Engineer: How does a binder hold a surface where charged side chains, already well solvated by water, surround small hydrophobic patches? That is the problem at this site on bacterial ribose 5-phosphate isomerase B.

The target sequence is: MTAETIAIASDHAGYDLKASLKEMLEGEGRAVLDLGTDGRESVDYPDFADVIAAALKDGRAQRGILICGTGIGISIAANRHRHVRAALCHDITTARLSRQHNDANVLVLGARTTGIEVARDCAATFLATPYEGGRHARRVAKLG

The starting 82-residue minibinder is: HHNPRLQRILRGQIAVVHAKLRPLDARLAAVMKERAANKRGAGIAKSRRRARENKAEMRKLERPIRKLNFINYGLHRQLDAA

Co-folded model of the target and the binder:
Amino acid sequence: MTAETIAIASDHAGYDLKASLKEMLEGEGRAVLDLGTDGRESVDYPDFADVIAAALKDGRAQRGILICGTGIGISIAANRHRHVRAALCHDITTARLSRQHNDANVLVLGARTTGIEVARDCAATFLATPYEGGRHARRVAKLG
Amino acid sequence: HHNPRLQRILRGQIAVVHAKLRPLDARLAAVMKERAANKRGAGIAKSRRRARENKAEMRKLERPIRKLNFINYGLHRQLDAA
């Protein structure tokens, strides 16, 4: 129940894509915790990476989605937290493998570099794909 | 360096924030569960009206939850530095 909650956040550049993904995920019946931003006025993306990281640390969400203009900055910020494994994805292959091999718990997208259909596919794939474990576990453990 | 008095104060403040979040989280989870059941066509007359009501309640809950999560993040940052 609460383990299925997905936290989502973006800066202003990612606001429209965040809103679109939120609507899609809610339409699929998923629990979405929207941690901002609220609009298109300029904000600092590290704050939103940090609030997602805190939500994951507290167990208030199990997975996150973060969006900024290119995804690069917010990915860097999110990965400063040792419990976060944020994966910047640009297609379904990277979204799938980030889950299968890396146990990524945060999907990162760039709103200016990712078309809406690719972004929707990445989110759906990321949320549906189980981690494989096995030989990957030793390497993933070094990240934490 | 460590300041045990400040750490105790900050942990108390975090506990207060978590206490405020708990009922909001529970209500949000309940609304989300009801919305999911309604979408699967669980046989409720007025399901479109109910869906609009659930969405409106989710939106009302989002703002205080977001504020509290940002306060919580700030308190954890202060605790780490204390």

Analyst: It faces the site with two helices. All structures and outcomes here are computed predictions, not experimental findings. Each variant edits the incumbent, the best binder so far, and is compared with it.

Engineer: Does p.Lys33Leu, in helix 1, tend to improve or spoil binding?

Analyst: It tends to spoil predicted binding. Binder Lys33 has no stable target contact, yet the leucine variant cannot be placed reliably. The contacts don't explain why.

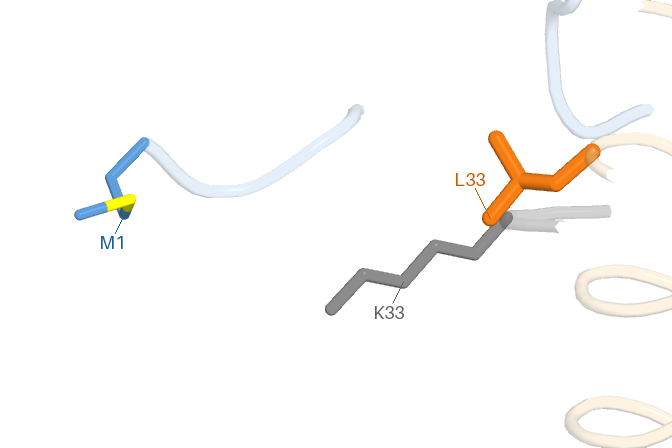
Binder edit p.Lys33Leu near target Met1, with the old side chain gray, the new one orange and target residues blue. These views use one predicted model apiece and draw its polar contacts as dashes; only those that persist from model to model count as bonds in the text.

Engineer: Is p.His76Asn, in helix 2, a favourable change?

Analyst: No, it is predicted to be unfavourable. The histidine only grazes target Asp58, and with asparagine the binding mode is uncertain. So light a contact offers little explanation.

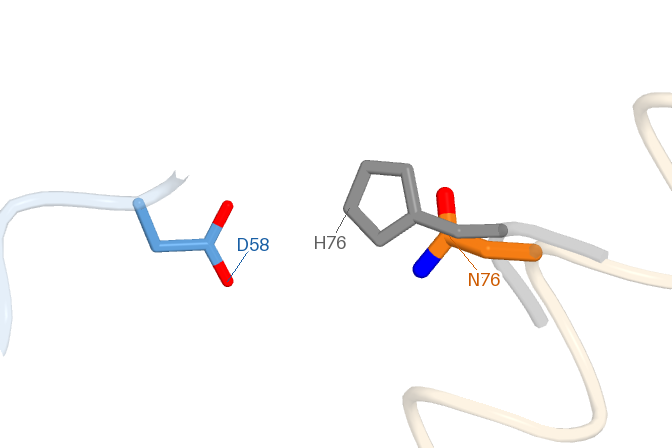
Binder edit p.His76Asn with target Asp58.

Engineer: How does p.Asn72His, a turn earlier, alter recognition?

Analyst: Predicted recognition worsens greatly. The asparagine hydrogen-bonds to target Asp58, while histidine yields no dependable complex. Its larger ring may not fit that bond's geometry.

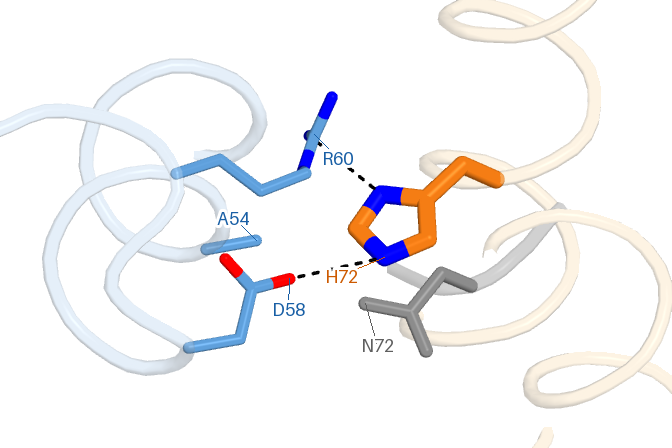
Binder edit p.Asn72His with target Ala54, Asp58 and Arg60.

Engineer: Does p.Arg66Gln, in helix 2, help or hurt binding?

Analyst: Seemingly neither, as modelled, so the incumbent stays. Glutamine loses arginine's salt bridges to target Asp34 and Asp38, but keeps the hydrogen bond to the Asp34 backbone and the packing against Leu35 and Gly36. Binder Phe70 also gains contact with target Asp47.

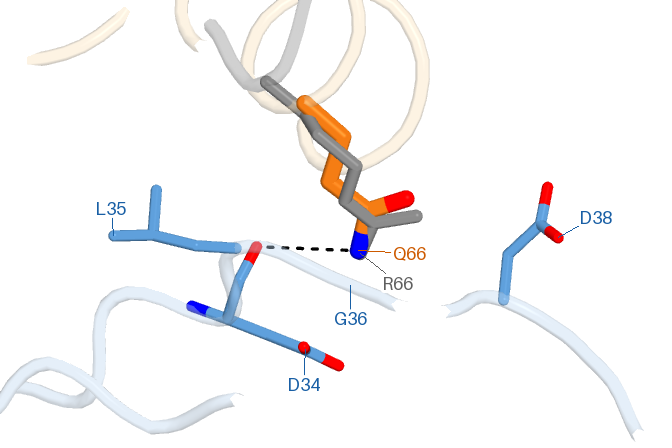
Binder edit p.Arg66Gln with target Asp34, Leu35, Gly36 and Asp38.

Engineer: Is p.Arg66Lys favourable?

Analyst: No, the prediction is unfavourable, with no trustworthy pose. Lysine keeps the charge yet fares worse than the incumbent, while neutral glutamine holds level. That suggests hydrogen-bond geometry and fit against the target's Asp34 to Gly36 stretch matter more than charge.

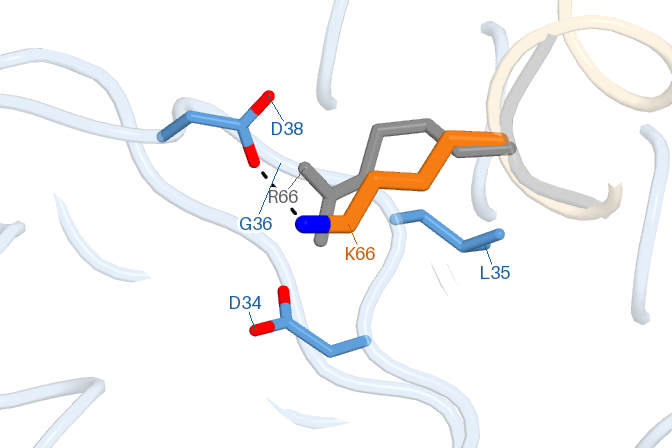
Binder edit p.Arg66Lys with target Asp34, Leu35, Gly36 and Asp38.

Engineer: What does p.Lys39His, in helix 1, do to recognition?

Analyst: Predicted recognition is essentially unchanged, and lysine stays. It rests against target Gly27, which histidine only brushes, so that contact probably contributes little.

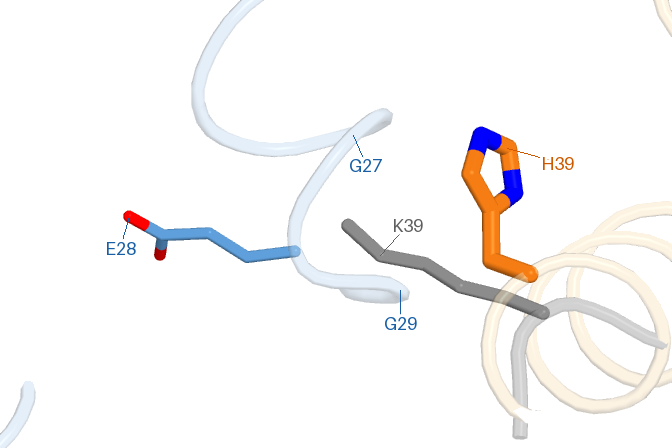
Binder edit p.Lys39His with target Gly27, Glu28 and Gly29.

Engineer: Does p.Arg66Ala improve or spoil binding?

Analyst: It spoils predicted binding badly, leaving no reliable placement. A methyl group can supply neither the hydrogen bond to the target's Asp34 backbone nor the reach that arginine and glutamine share, which plausibly explains the loss.

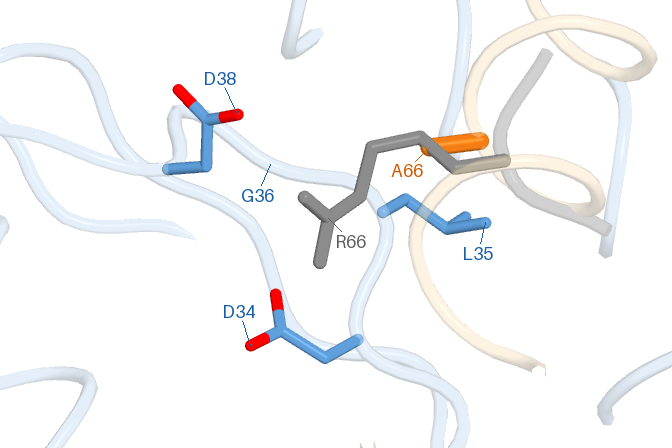
Binder edit p.Arg66Ala with target Asp34, Leu35, Gly36 and Asp38.

Engineer: Is p.Asp25Asn, in helix 1, a favourable edit?

Analyst: No, it is computed to be strongly unfavourable. The aspartate forms a salt bridge with target Arg60, and the asparagine variant has no convincing pose. Their shapes are similar, so charge is probably what counts.

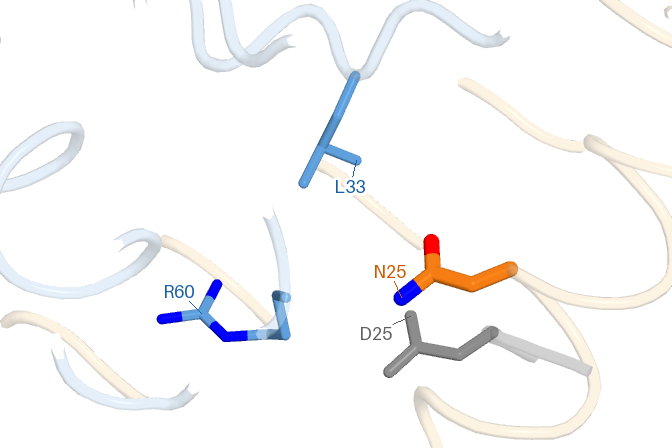
Binder edit p.Asp25Asn with target Leu33 and Arg60.

Engineer: How does p.Leu21Glu, a turn away, affect recognition?

Analyst: Modelled recognition worsens. Leucine lies against target Arg60, and although glutamate could in principle pair with that residue, the complex becomes uncertain. Nonpolar packing may suit this spot better than another charge.

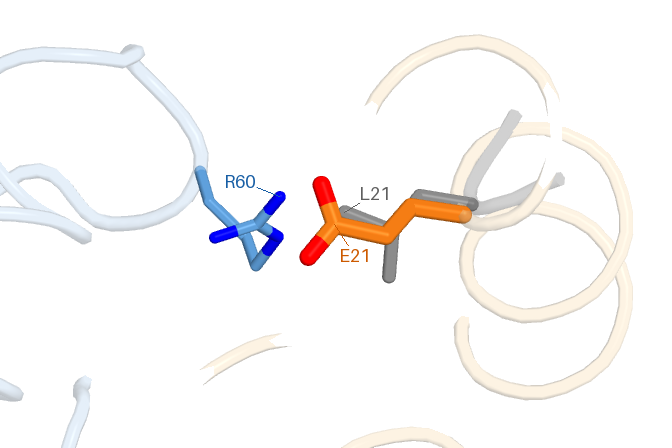
Binder edit p.Leu21Glu with target Arg60.

Engineer: Does p.Leu21Asp strengthen or weaken binding?

Analyst: It is expected to weaken it, again without a settled pose. Both acids fare worse despite their different lengths, perhaps because they give up leucine's packing on target Arg60 and put negative charge beside binder Asp25.

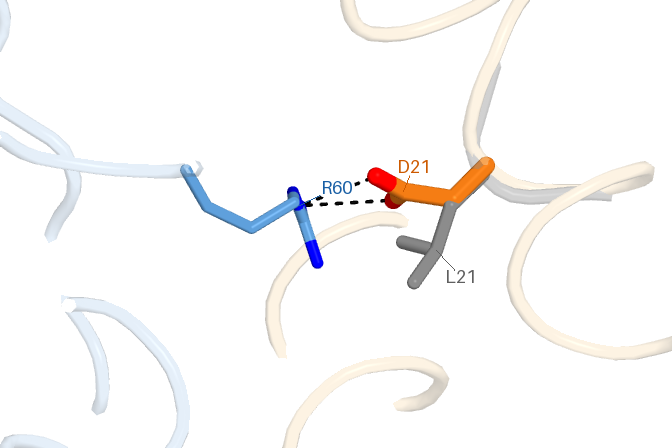
Binder edit p.Leu21Asp with target Arg60.

Engineer: Is p.Tyr73Thr, in helix 2, favourable?

Analyst: Yes, it is predicted to be favourable, and this variant becomes the incumbent. Tyrosine's hydrogen bond to target Asp50 goes, but threonine packs against both Asp50 and Val51. Binder Arg77 gains a salt bridge to target Asp47 and contact with Asp50, while binder Asp25 meets target Met1. The smaller side chain may let the helix settle closer.

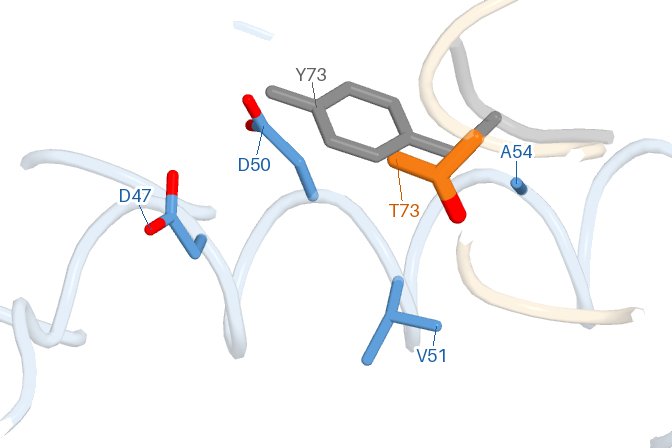
Binder edit p.Tyr73Thr with target Asp47, Asp50, Val51 and Ala54.

Engineer: How does p.Arg35Tyr, in helix 1, alter recognition?

Analyst: Predicted recognition improves greatly, and the edit is carried forward. Arginine packs against target Glu26 and hydrogen-bonds to its backbone, whereas tyrosine keeps only the packing. A rigid ring may cost less to hold in place, but the contacts alone don't explain so large a gain.

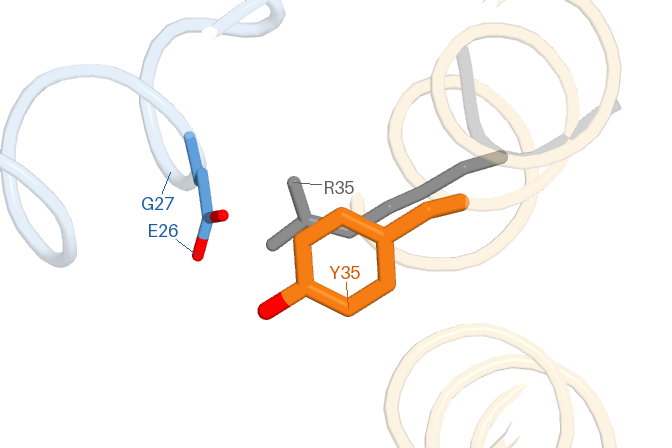
Binder edit p.Arg35Tyr with target Glu26 and Gly27.

Engineer: Does p.Asn69Ala, in helix 2, tend to improve or spoil binding?

Analyst: It tends to improve computed binding, so alanine joins the incumbent. Asparagine contacts target Leu35 and hydrogen-bonds to Arg60, while alanine merely skims those residues and Val51. Binder Phe70 gains packing against target Asp47. Removing a polar amide beside hydrophobic residues may lower the cost of shedding water.

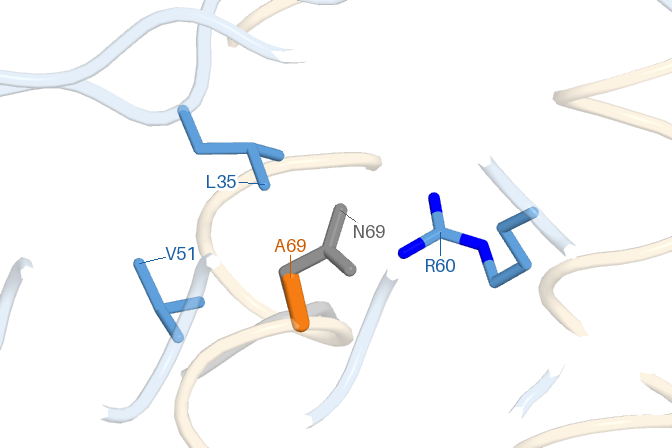
Binder edit p.Asn69Ala with target Leu35, Val51 and Arg60.

Engineer: On this incumbent, is p.Asp25Asn favourable?

Analyst: No, it is strongly unfavourable in the prediction, so aspartate stays. The salt bridge to target Arg60 dwindles to a faint touch, and binder His76 loses a hydrogen bond to target Asp58. Both backgrounds point to a need for the negative charge.

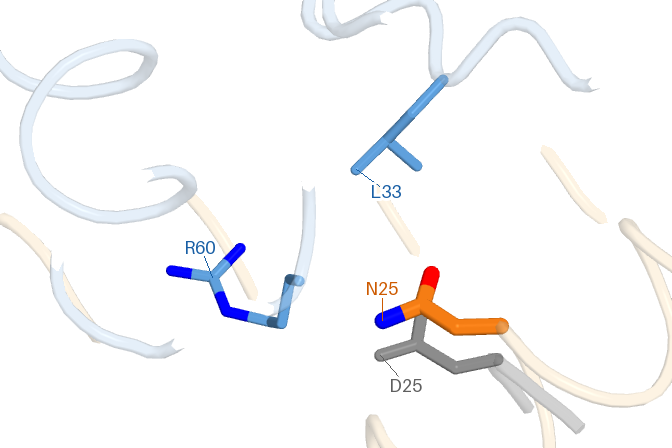
Binder edit p.Asp25Asn with target Leu33 and Arg60.

Engineer: How does p.Phe70Ile, in helix 2, change recognition?

Analyst: Modelled recognition is about the same, and phenylalanine remains. Its ring lies against target Asp47, Phe48 and Val51, whereas isoleucine makes no lasting contact. Why losing that packing costs so little is unclear.

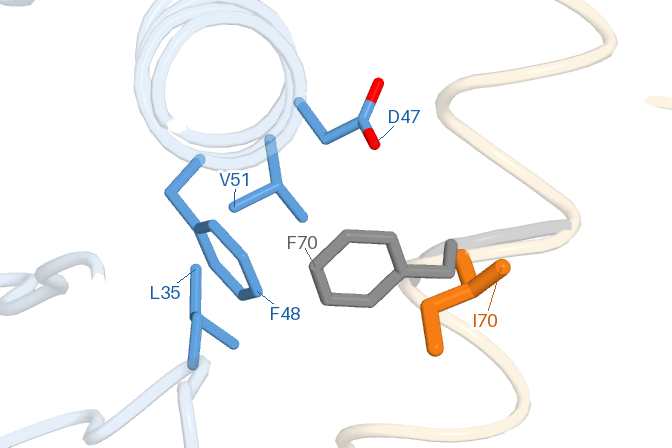
Binder edit p.Phe70Ile with target Leu35, Asp47, Phe48 and Val51.

Engineer: Do p.His18Val and p.Met32Gln together, both in helix 1, improve or spoil binding?

Analyst: They improve predicted binding, and both are kept. Valine retains histidine's packing against target Asp58 without its hydrogen bond. Glutamine preserves methionine's contacts with target Ala31 and Val32, adds packing on Glu26, and hydrogen-bonds to Glu26 and the Val32 backbone.

Elsewhere, binder Asp25 gains contact with target Leu33, and binder Tyr35 packs against and hydrogen-bonds to target Glu23. Binder Met58 leaves target Glu26, while binder Arg59 loses both its salt bridge to target Glu23 and a like-charge approach to Lys22. The amide plausibly suits the target's exposed backbone, but neither edit can be credited alone.

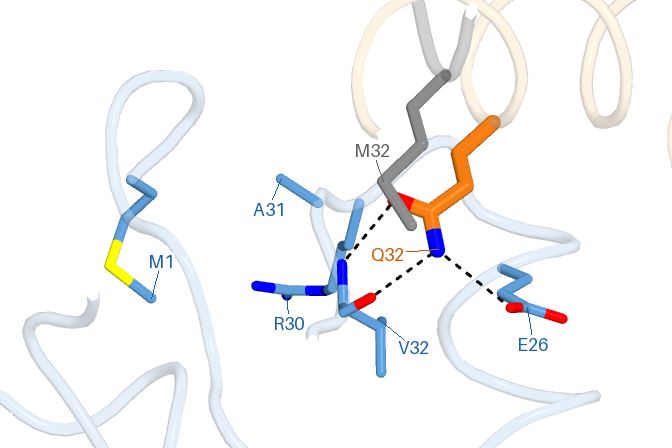
Binder edit p.Met32Gln with target Met1, Glu26, Arg30, Ala31 and Val32.

Engineer: Which design ranks best overall?

Analyst: The one carrying p.His18Val, p.Met32Gln, p.Arg35Tyr, p.Asn69Ala and p.Tyr73Thr. It is predicted to bind far better than the start, with a confidently modelled interface.

Its sequence is: HHNPRLQRILRGQIAVVVAKLRPLDARLAAVQKEYAANKRGAGIAKSRRRARENKAEMRKLERPIRKLAFINTGLHRQLDAA

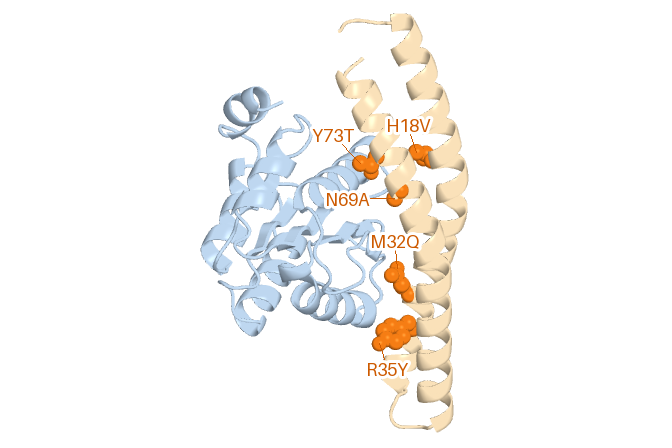
The whole final complex, with the target pale blue, the binder pale orange and side chains that differ from the start as orange spheres.

Engineer: What does this target want from a binder?

Analyst: On binder helix 1, the predictions favour nonpolar Leu21 and negatively charged Asp25 against target Arg60, and aromatic Tyr35 against target Glu23 and Glu26. They also favour Val18 and Gln32 as a pair, with the amide reaching the target's Val32 backbone.

On helix 2, they favour arginine or glutamine at 66 to hydrogen-bond to the target's Asp34 backbone, and Asn72 and His76 facing target Asp58. Small side chains suit binder positions 69 and 73, with Arg77 pairing with target Asp47 and Asp50. Binder positions 39 and 70 tolerate the replacements tried.

In the binder, the predictions argue against neutralising Asp25, acids at 21, leucine at 33, lysine or alanine at 66, histidine at 72 and asparagine at 76. They also suggest judging each hydrogen bond by its fit, since several favoured edits give one up.